Student: A phenylalanine sits on a strand of this site, with two binder helix positions resting against it. It belongs to a 3-hydroxyacyl-ACP dehydratase from Cytophagales, and the design facing it is a 94-residue minibinder.

Target: MLLNDLYFLQSVSDTGETVTFDLLVKVDHPLYKGHFPGRPVTPGVVLAEMVKELLESLLGKSLEMVRMRQCKFLSAHDPGRYPQIGISVSWTPGDEYTVQASGSFQSEVFFRLSACYREA

Starting binder: MSDKEKIKKFVKEQIKDPKIKESEKEDFKSQLEILKKDVIDSAAKAYAPYFKKLIKLAKLAVKNYEDKEDLSPYKIFAAELEVLKILKKIYENQ

This is the structural model for those sequences.
């Protein structure tokens, strides 16, 4: 898992509608060495896997994405500038989990994702 | 044309596309950097514990992307998938 290797959980906030994970990203992680020496950038597929891993931890289940309804990359995530990132998730339960997620820190929004998952 | 050369051409075309947002262009530029000879082995090592998970996720995203009006994220995941496949092959041949 990228959790506890690339990124680490600092705190969790639950408003009843949305769960927010405050994360610290390891800027010197070997994954970033191939993504610009001196200026790391988190790949989109890595951000999407982070959302899935946090959902798995929250739900206590292994998950598989079955559809990507919408995705937007609003700003590149540079862990050198933004070692902290908040990932917020909300979902509707059922046979599939329909999930809305975003990644941000302070006023900077990095991505938004709407996807459906099922138990793997 | 090799798979690496096809992906480079596609990624360069995406960087020039005015419909691709500047933030999304950064992901394409990152993919182009990985495909440079001087970073390929380092990138393959960095991804090695995660190839199976990341490739599986990228395949599902590409296959089941639903937003037909904005395909720019689909193109990003498609390019990342092909880069991951190439890096996995390079890692496995070491």
């Amino acid at each position: 898992m990228l959790l506890n290797d690339l990124y680490f959980l600092q705190s969790v906030s639950d408003t009843g509608e949305t769960v927010t994970f405050d994360l610290l990203v390891k800027v010197d992680h070997p994954l970033y060495k191939g993504h610009f020496p001196g200026r790391p950038v988190t790949p989109g597929v890595v951000l999407a896997e982070m959302v899935k891993e946090l959902l798995e931890s929250l739900l206590g289940k292994s998950l598989e994405m079955v559809r990507m309804r919408q995705c937007k990359f609003l700003s590149a995530h540079d862990p050198g500038r933004y070692p902290q990132i908040g990932i917020s998730v909300s979902w509707t339960p059922g046979d599939e989990y329909t999930v809305q997620a975003s990644g941000s820190f302070q006023s900077e929004v990095f991505f938004r994702l709407s996807a459906c998952y099922r138990e793997a | 044309m090799s798979d690496k050369e096809k992906i480079k051409k596609f990624v360069k075309e995406q960087i020039k596309d005015p419909k691709i947002k500047e933030s999304e262009k950064e992901d394409f530029k990152s993919q182009l950097e990985i495909l440079k000879k001087d970073v390929i082995d380092s990138a393959a090592k960095a991804y090695a514990p995660y190839f199976k998970k990341l490739i599986k996720l990228a395949k599902l995203a590409v296959k089941n992307y639903e937003d037909k009006e904005d395909l720019s994220p689909y193109k990003i995941f498609a390019a990342e998938l092909e880069v991951l496949k190439i890096l996995k092959k390079i890692y496995e041949n070491q």

How does the binder sit?

Tutor: Its helices cover that phenylalanine, target F73, and the target helix bearing V45, while a binder loop runs along the strand at target M68 and R69. Every complex here is a model, and every binding outcome is a prediction drawn from it, not a measurement.

Student: Taking the starting design as the reference, what about V83I? Binder V83, in helix 5, has no steady target contact.

Tutor: Predicted binding is essentially unchanged. The isoleucine only grazes target H35, probably too lightly to matter, and the reference stays.

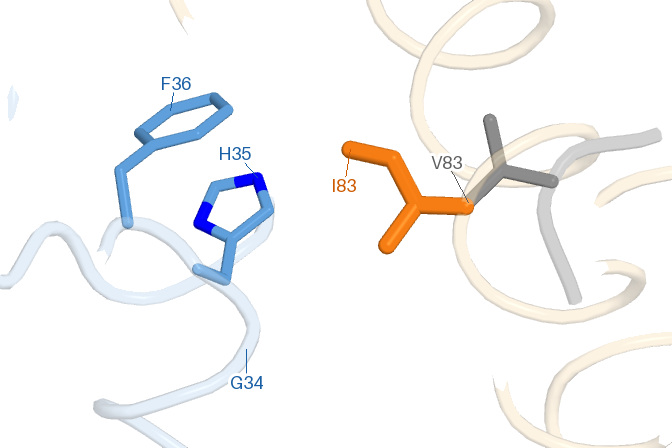
Binder V83I near target G34, H35 and F36, with the old side chain gray, the new one orange and target residues blue. The close-ups each come from a single predicted structure, whose polar contacts are dashed; the text counts only contacts that most of the models share.

Student: Binder Y50, in a loop, lies against target M1 and L2 and hydrogen-bonds to D5. What does Y50K do?

Tutor: It is strongly disfavored by the calculation. Lysine forms a salt bridge with target D5 and a hydrogen bond to the M1 backbone, but the L2 contact goes and the binder shifts. An exposed charge pair seems a poor replacement for a ring that covers nonpolar side chains.

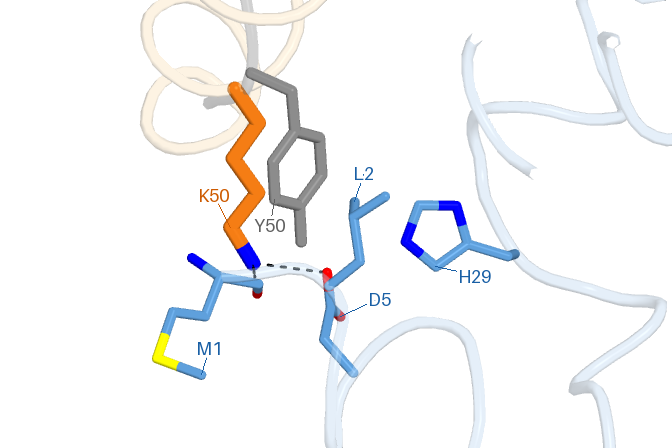
Binder Y50K with target M1, L2, D5 and H29.

Student: And K56H with N64W? Binder K56, in helix 4, forms a salt bridge with target E64, and the loop residue N64 touches target R67.

Tutor: Predicted binding is reduced. Histidine just brushes target E64 and M65, while tryptophan lies against M68 and R69 and hydrogen-bonds to the M68 backbone. The binder moves. The lost salt bridge or the added bulk could be responsible; this mutant cannot separate them.

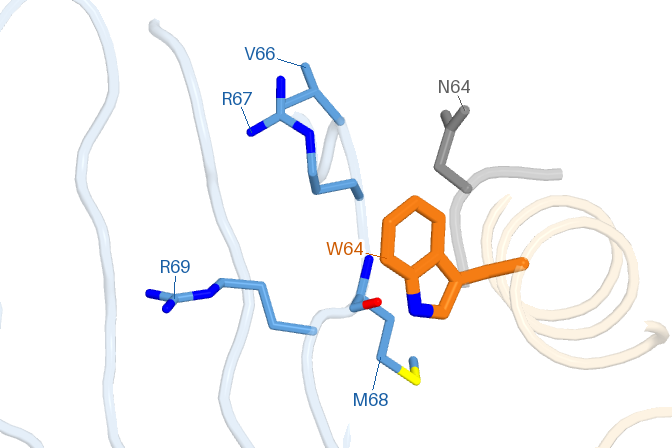
Binder N64W with target V66, R67, M68 and R69.

Student: Binder E66, in the same loop, makes a backbone hydrogen bond with target M68 and touches R69. How does E66Q fare?

Tutor: The calculation has no real preference, so the reference stands. Glutamine keeps no steady target contact, which suggests that this glutamate's contacts are dispensable in the starting design.

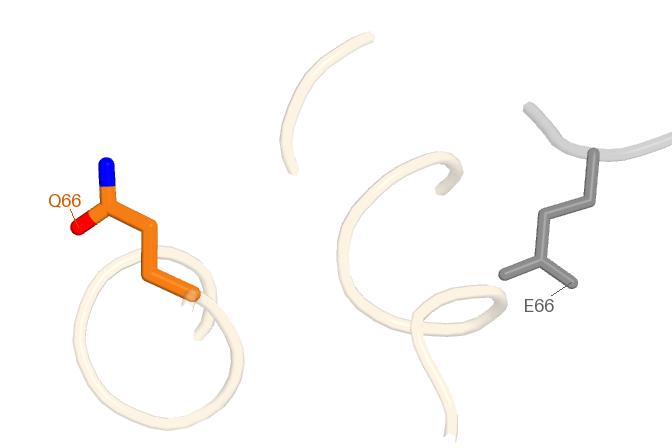
Binder E66Q, with the old binder laid onto the new pose and no target residue close enough to draw.

Student: What about I90V? Binder I90, in helix 5, has no steady contact with the target.

Tutor: Predicted binding is improved, and this mutant becomes the reference. Valine makes no steady contact either, so the contacts do not explain the gain. In this model, binder N64 hydrogen-bonds to the backbones of target V66 and M68, and binder E66 forms a salt bridge with target R67.

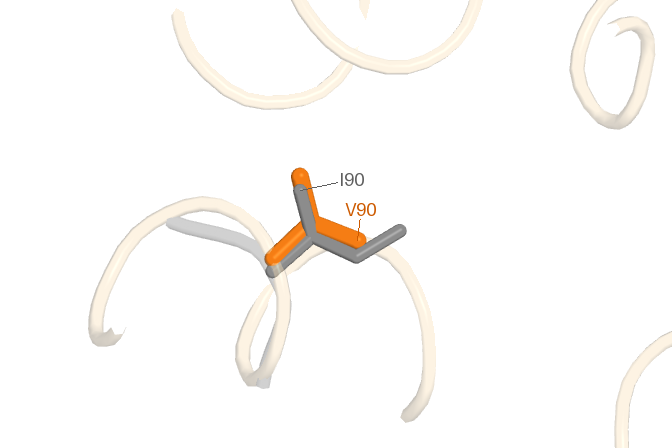
Binder I90V, with no target residue close enough to draw.

Student: In helix 4, binder L54 sits against target V45, V46 and E49, and binder L60 touches target E64. What happens with L54Y and L60W together?

Tutor: Predicted binding is greatly reduced. Tyrosine touches target L2 and V46 but leaves V45 and E49; tryptophan contacts M65 and hydrogen-bonds to its backbone. Binder K56 loses its salt bridge, and binder Y50 loses target L2. The larger rings may disturb the seating of the helix, though neither can be blamed alone.

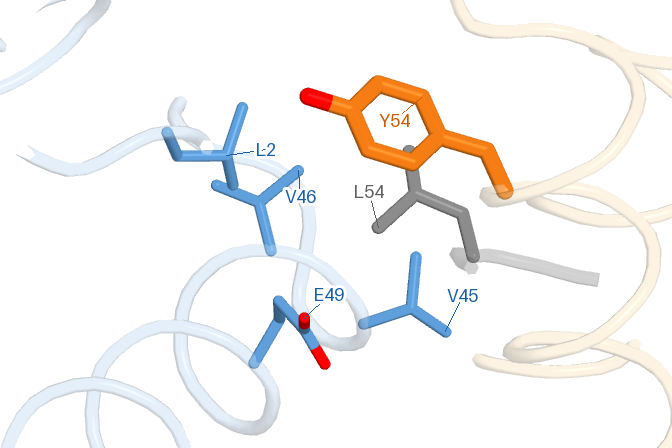
Binder L54Y with target L2, V45, V46 and E49.

Student: Suppose L57V is paired with N64W. Binder L57, in helix 4, touches target A48, E49 and K52, while binder N64 bonds to the strand's backbone and touches target V66 and R67.

Tutor: The calculation strongly disfavors the pair. Valine touches only target V45. Tryptophan lies along target R67 to R69 and bonds to the M68 backbone, but the binder shifts, and binder E66 loses its salt bridge and backbone bond. Shorter reach at one position and crowding at the other are both plausible causes.

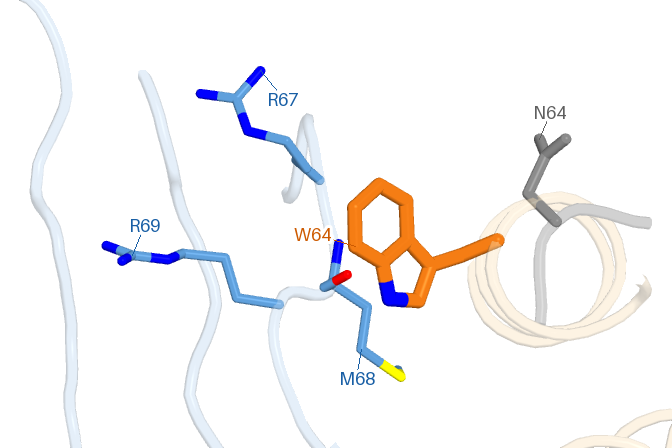
Binder N64W with target R67, M68 and R69, the old binder laid onto the new pose.

Student: How about L57F with L84E? Binder L57 has those same contacts, and binder L84, in helix 5, grazes target V45.

Tutor: This mutant is heavily disfavored by the calculation. No reliable binding arrangement emerges, so new contacts cannot be read from it. The ring might crowd the interface, or the glutamate might put a charge in nonpolar surroundings.

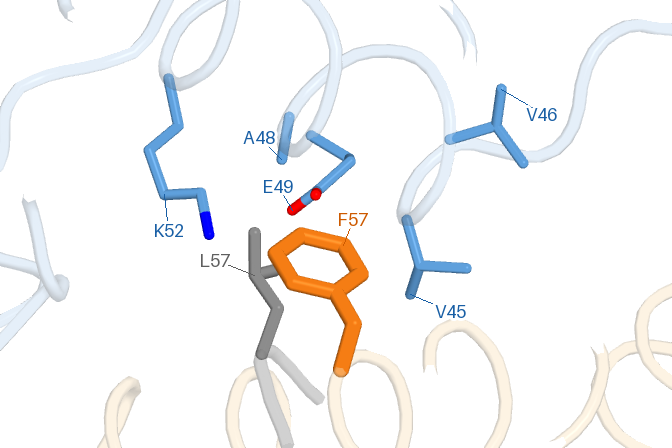
Binder L57F with target V45, V46, A48, E49 and K52.

Student: What of L54V with L60Q? Again, the binder's leucines touch target V45, V46 and E49, and target E64, respectively.

Tutor: Predicted binding is sharply reduced. Valine only skims target V45 and V46, glutamine finds no steady partner, and binder K56 loses its salt bridge. Since both paired replacements do badly, leucine's size and shape may suit at least one of these positions.

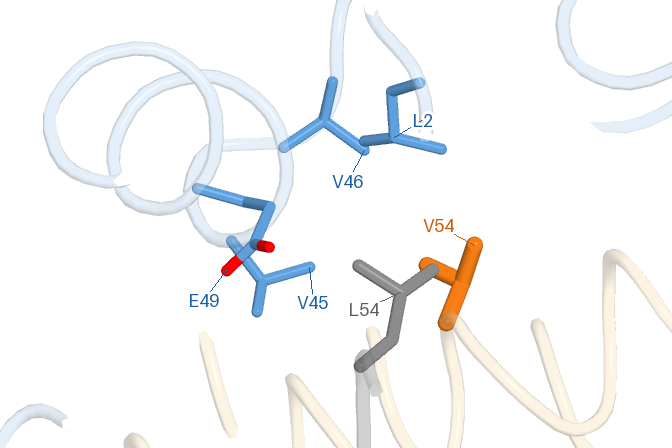
Binder L54V with target L2, V45, V46 and E49.

Student: And L57Y alone, replacing the binder leucine that meets target A48, E49 and K52?

Tutor: It is strongly disfavored by the calculation. Tyrosine touches target V45, A48, E49 and M65 and hydrogen-bonds to E49. However, binder N64 loses its bonds to the backbones of target V66 and M68. The ring probably takes up too much room, gaining local contacts at the expense of the neighboring loop.

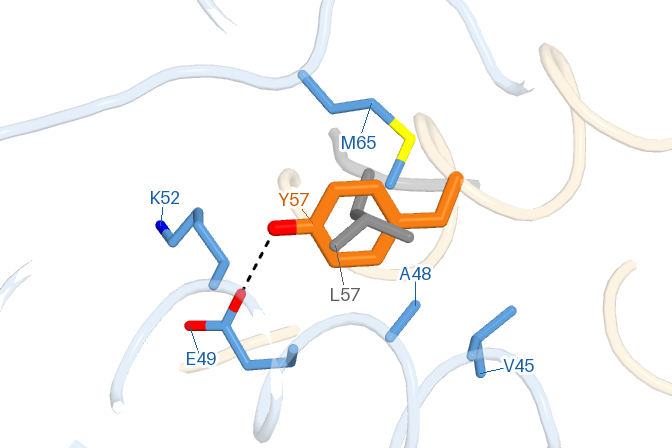
Binder L57Y with target V45, A48, E49, K52 and M65.

Student: What does N64W do by itself? The binder's asparagine touches target V66 and R67 and bonds to the V66 and M68 backbones.

Tutor: Predicted binding is reduced by a wide margin. Tryptophan again spreads over target R67 to R69 and bonds to the M68 backbone, but the V66 bond goes, the binder shifts, and binder E66 loses its hold on the strand. A compact polar residue seems to let the loop lie properly. This substitution could also account for the L57V pair's result, leaving that valine's effect unknown.

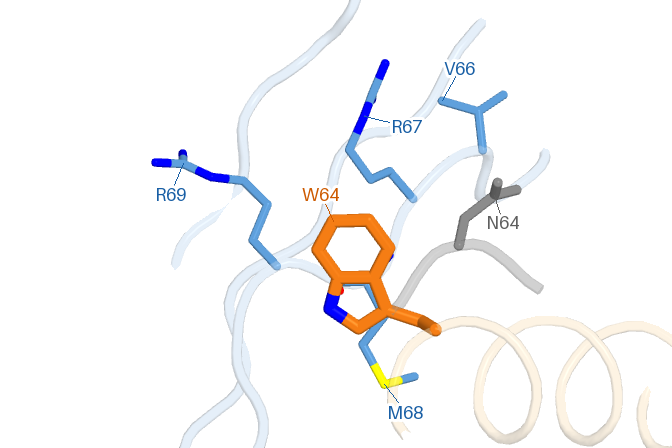
Binder N64W with target V66, R67, M68 and R69.

Student: Binder P73, in helix 5, touches target C71 and F73, while binder A79 has no steady contact. What about P73A with A79G?

Tutor: The calculation favors the pair, which joins I90V in the new reference. Alanine touches the same two target residues, and glycine has no steady contact. Small changes in the helix's shape could be involved, but the contacts give no clear reason, and neither substitution can take sole credit.

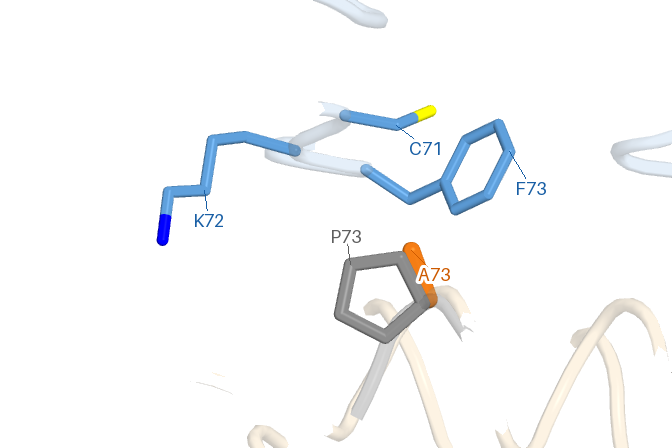
Binder P73A with target C71, K72 and F73.

Student: In helix 2, binder E26 touches target A76. How does E26R turn out?

Tutor: Predicted binding is about the same, and the reference is kept. Arginine retains target A76 and adds V41, but it brings a positive charge near target R39. Extra packing and repulsion may cancel.

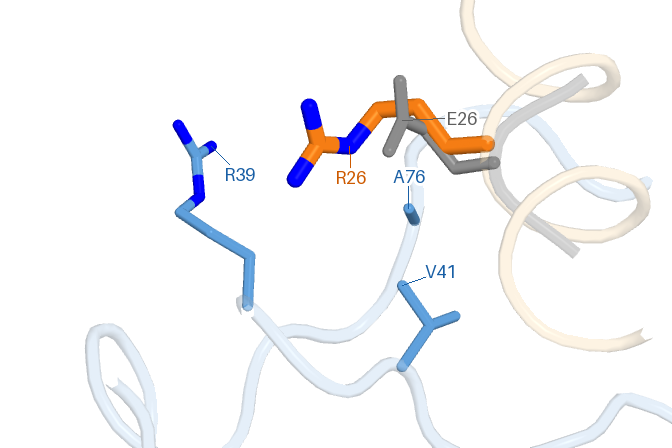
Binder E26R with target R39, V41 and A76.

Student: In that helix, binder S23 hydrogen-bonds to the backbones of target F73 and L74 and touches S75. What about S23A?

Tutor: It is disfavored by the calculation. Alanine still touches target S75, but both hydrogen bonds disappear. The serine hydroxyl likely matters because it gives exposed backbone groups a partner, which a methyl group cannot do.

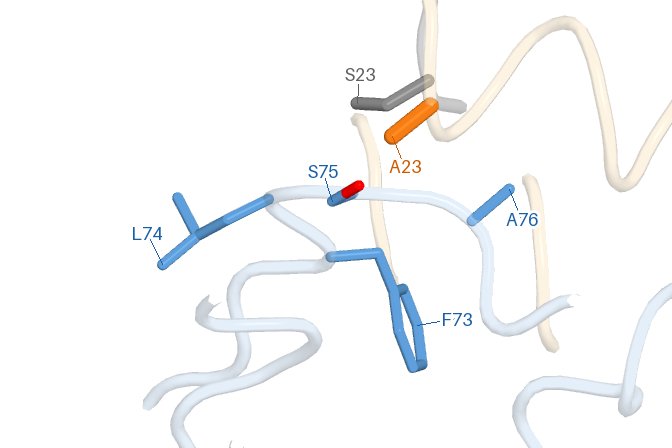
Binder S23A with target F73, L74, S75 and A76.

Student: Binder A61, in helix 4, rests against target M68. What does A61S do?

Tutor: Predicted binding is practically unchanged, so alanine stays. Serine lightly touches target M65 and M68, and a small polar group appears to be tolerated here.

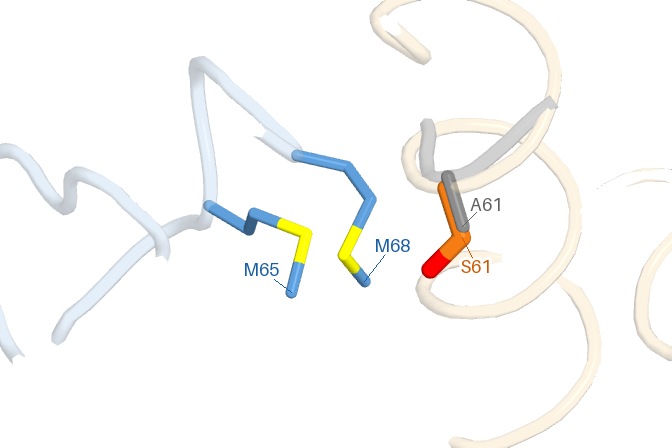
Binder A61S with target M65 and M68.

Student: And A61I, replacing that same alanine against target M68?

Tutor: The calculation neither favors nor disfavors it, and the reference holds. Isoleucine packs against target M65 and M68, while binder S23 and D27 each lose a hydrogen bond to the target backbone. Gains may offset losses, or this position may simply be permissive.

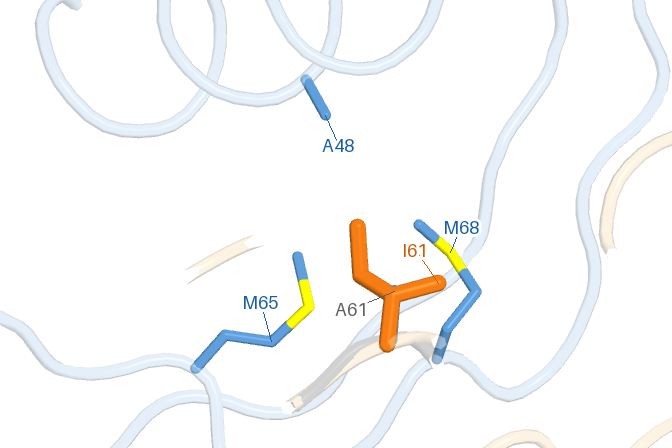
Binder A61I with target A48, M65 and M68.

Student: Binder D27, in helix 2, hydrogen-bonds to the backbone of target G44. What happens with D27Y?

Tutor: Predicted binding is improved, making this mutant the reference. Tyrosine gives up that bond but packs against target V41, P43, G44, F73 and A76. This patch is largely nonpolar, so covering it with a ring is probably worth more than one hydrogen bond from a charged side chain.

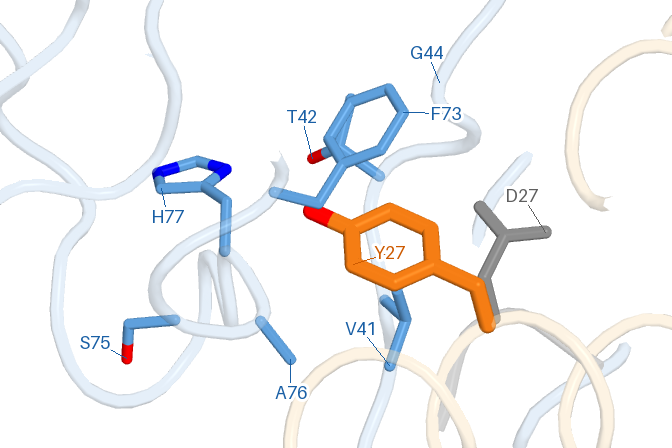
Binder D27Y with target V41, T42, G44, F73, S75, A76 and H77.

Student: Binder A73 touches target C71 and F73. How does A73L compare?

Tutor: The substitution is disfavored by the calculation. Leucine touches the same residues, but binder D67 and D70 lose their salt bridges to target K72, and binder N64 loses its bond to target V66. Leucine, bulkier than alanine or proline, may push the loop away from the strand.

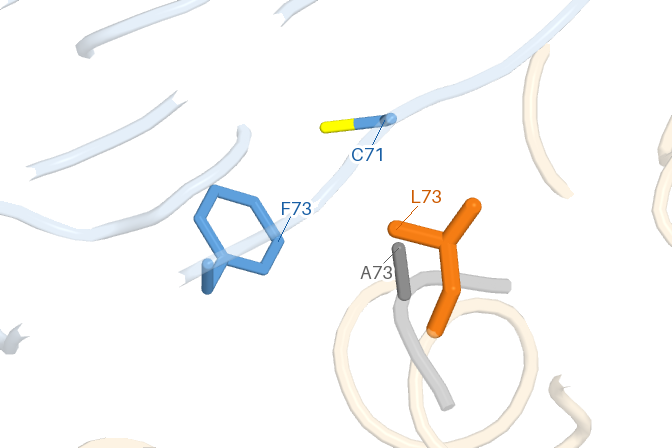
Binder A73L with target C71 and F73.

Student: Which design comes out best overall?

Tutor: The one carrying D27Y, P73A, A79G and I90V. Its predicted binding is greatly improved over the start, and its interface is modeled with confidence.

Final binder: MSDKEKIKKFVKEQIKDPKIKESEKEYFKSQLEILKKDVIDSAAKAYAPYFKKLIKLAKLAVKNYEDKEDLSAYKIFAGELEVLKILKKVYENQ

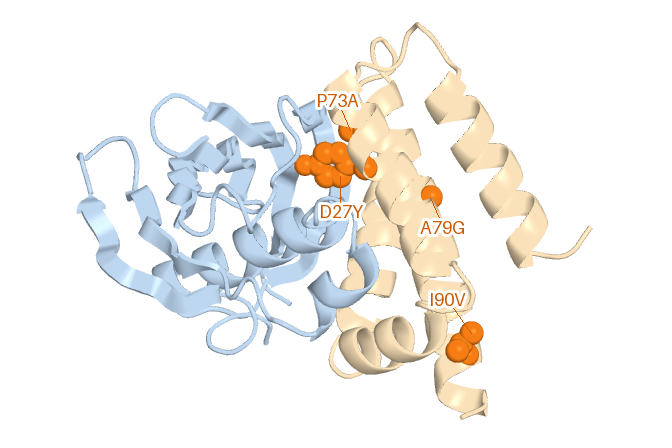
The whole final complex, with the target pale blue, the binder pale orange and the side chains that differ from the start as orange spheres.

Student: So what does this target want from a binder?

Tutor: The predictions favor nonpolar cover around target V45 and F73, bordered by hydrogen bonds to exposed backbone. Single substitutions support tyrosine at binder 27 for the patch beside target F73, tyrosine at 50 for the target's N-terminus, and leucine at 57 against the target helix. They also support serine at binder 23 and asparagine at 64 as backbone partners, and alanine over leucine at 73.

Binder L54 and L60, and the K56 salt bridge, look worth keeping, though that evidence comes from pairs. Binder I76, F77 and E80 sit centrally in the model, the first two against target F73 and the glutamate bonded to the G44 and V45 backbones, but none is varied. Binder 26, 61, 66 and 83 tolerate the substitutions tried.

The predictions argue against lysine at binder 50, losing the hydroxyl at 23, and extra bulk at 57, 64 or 73, where even added contacts can come at the cost of the loop's fit along the target strand.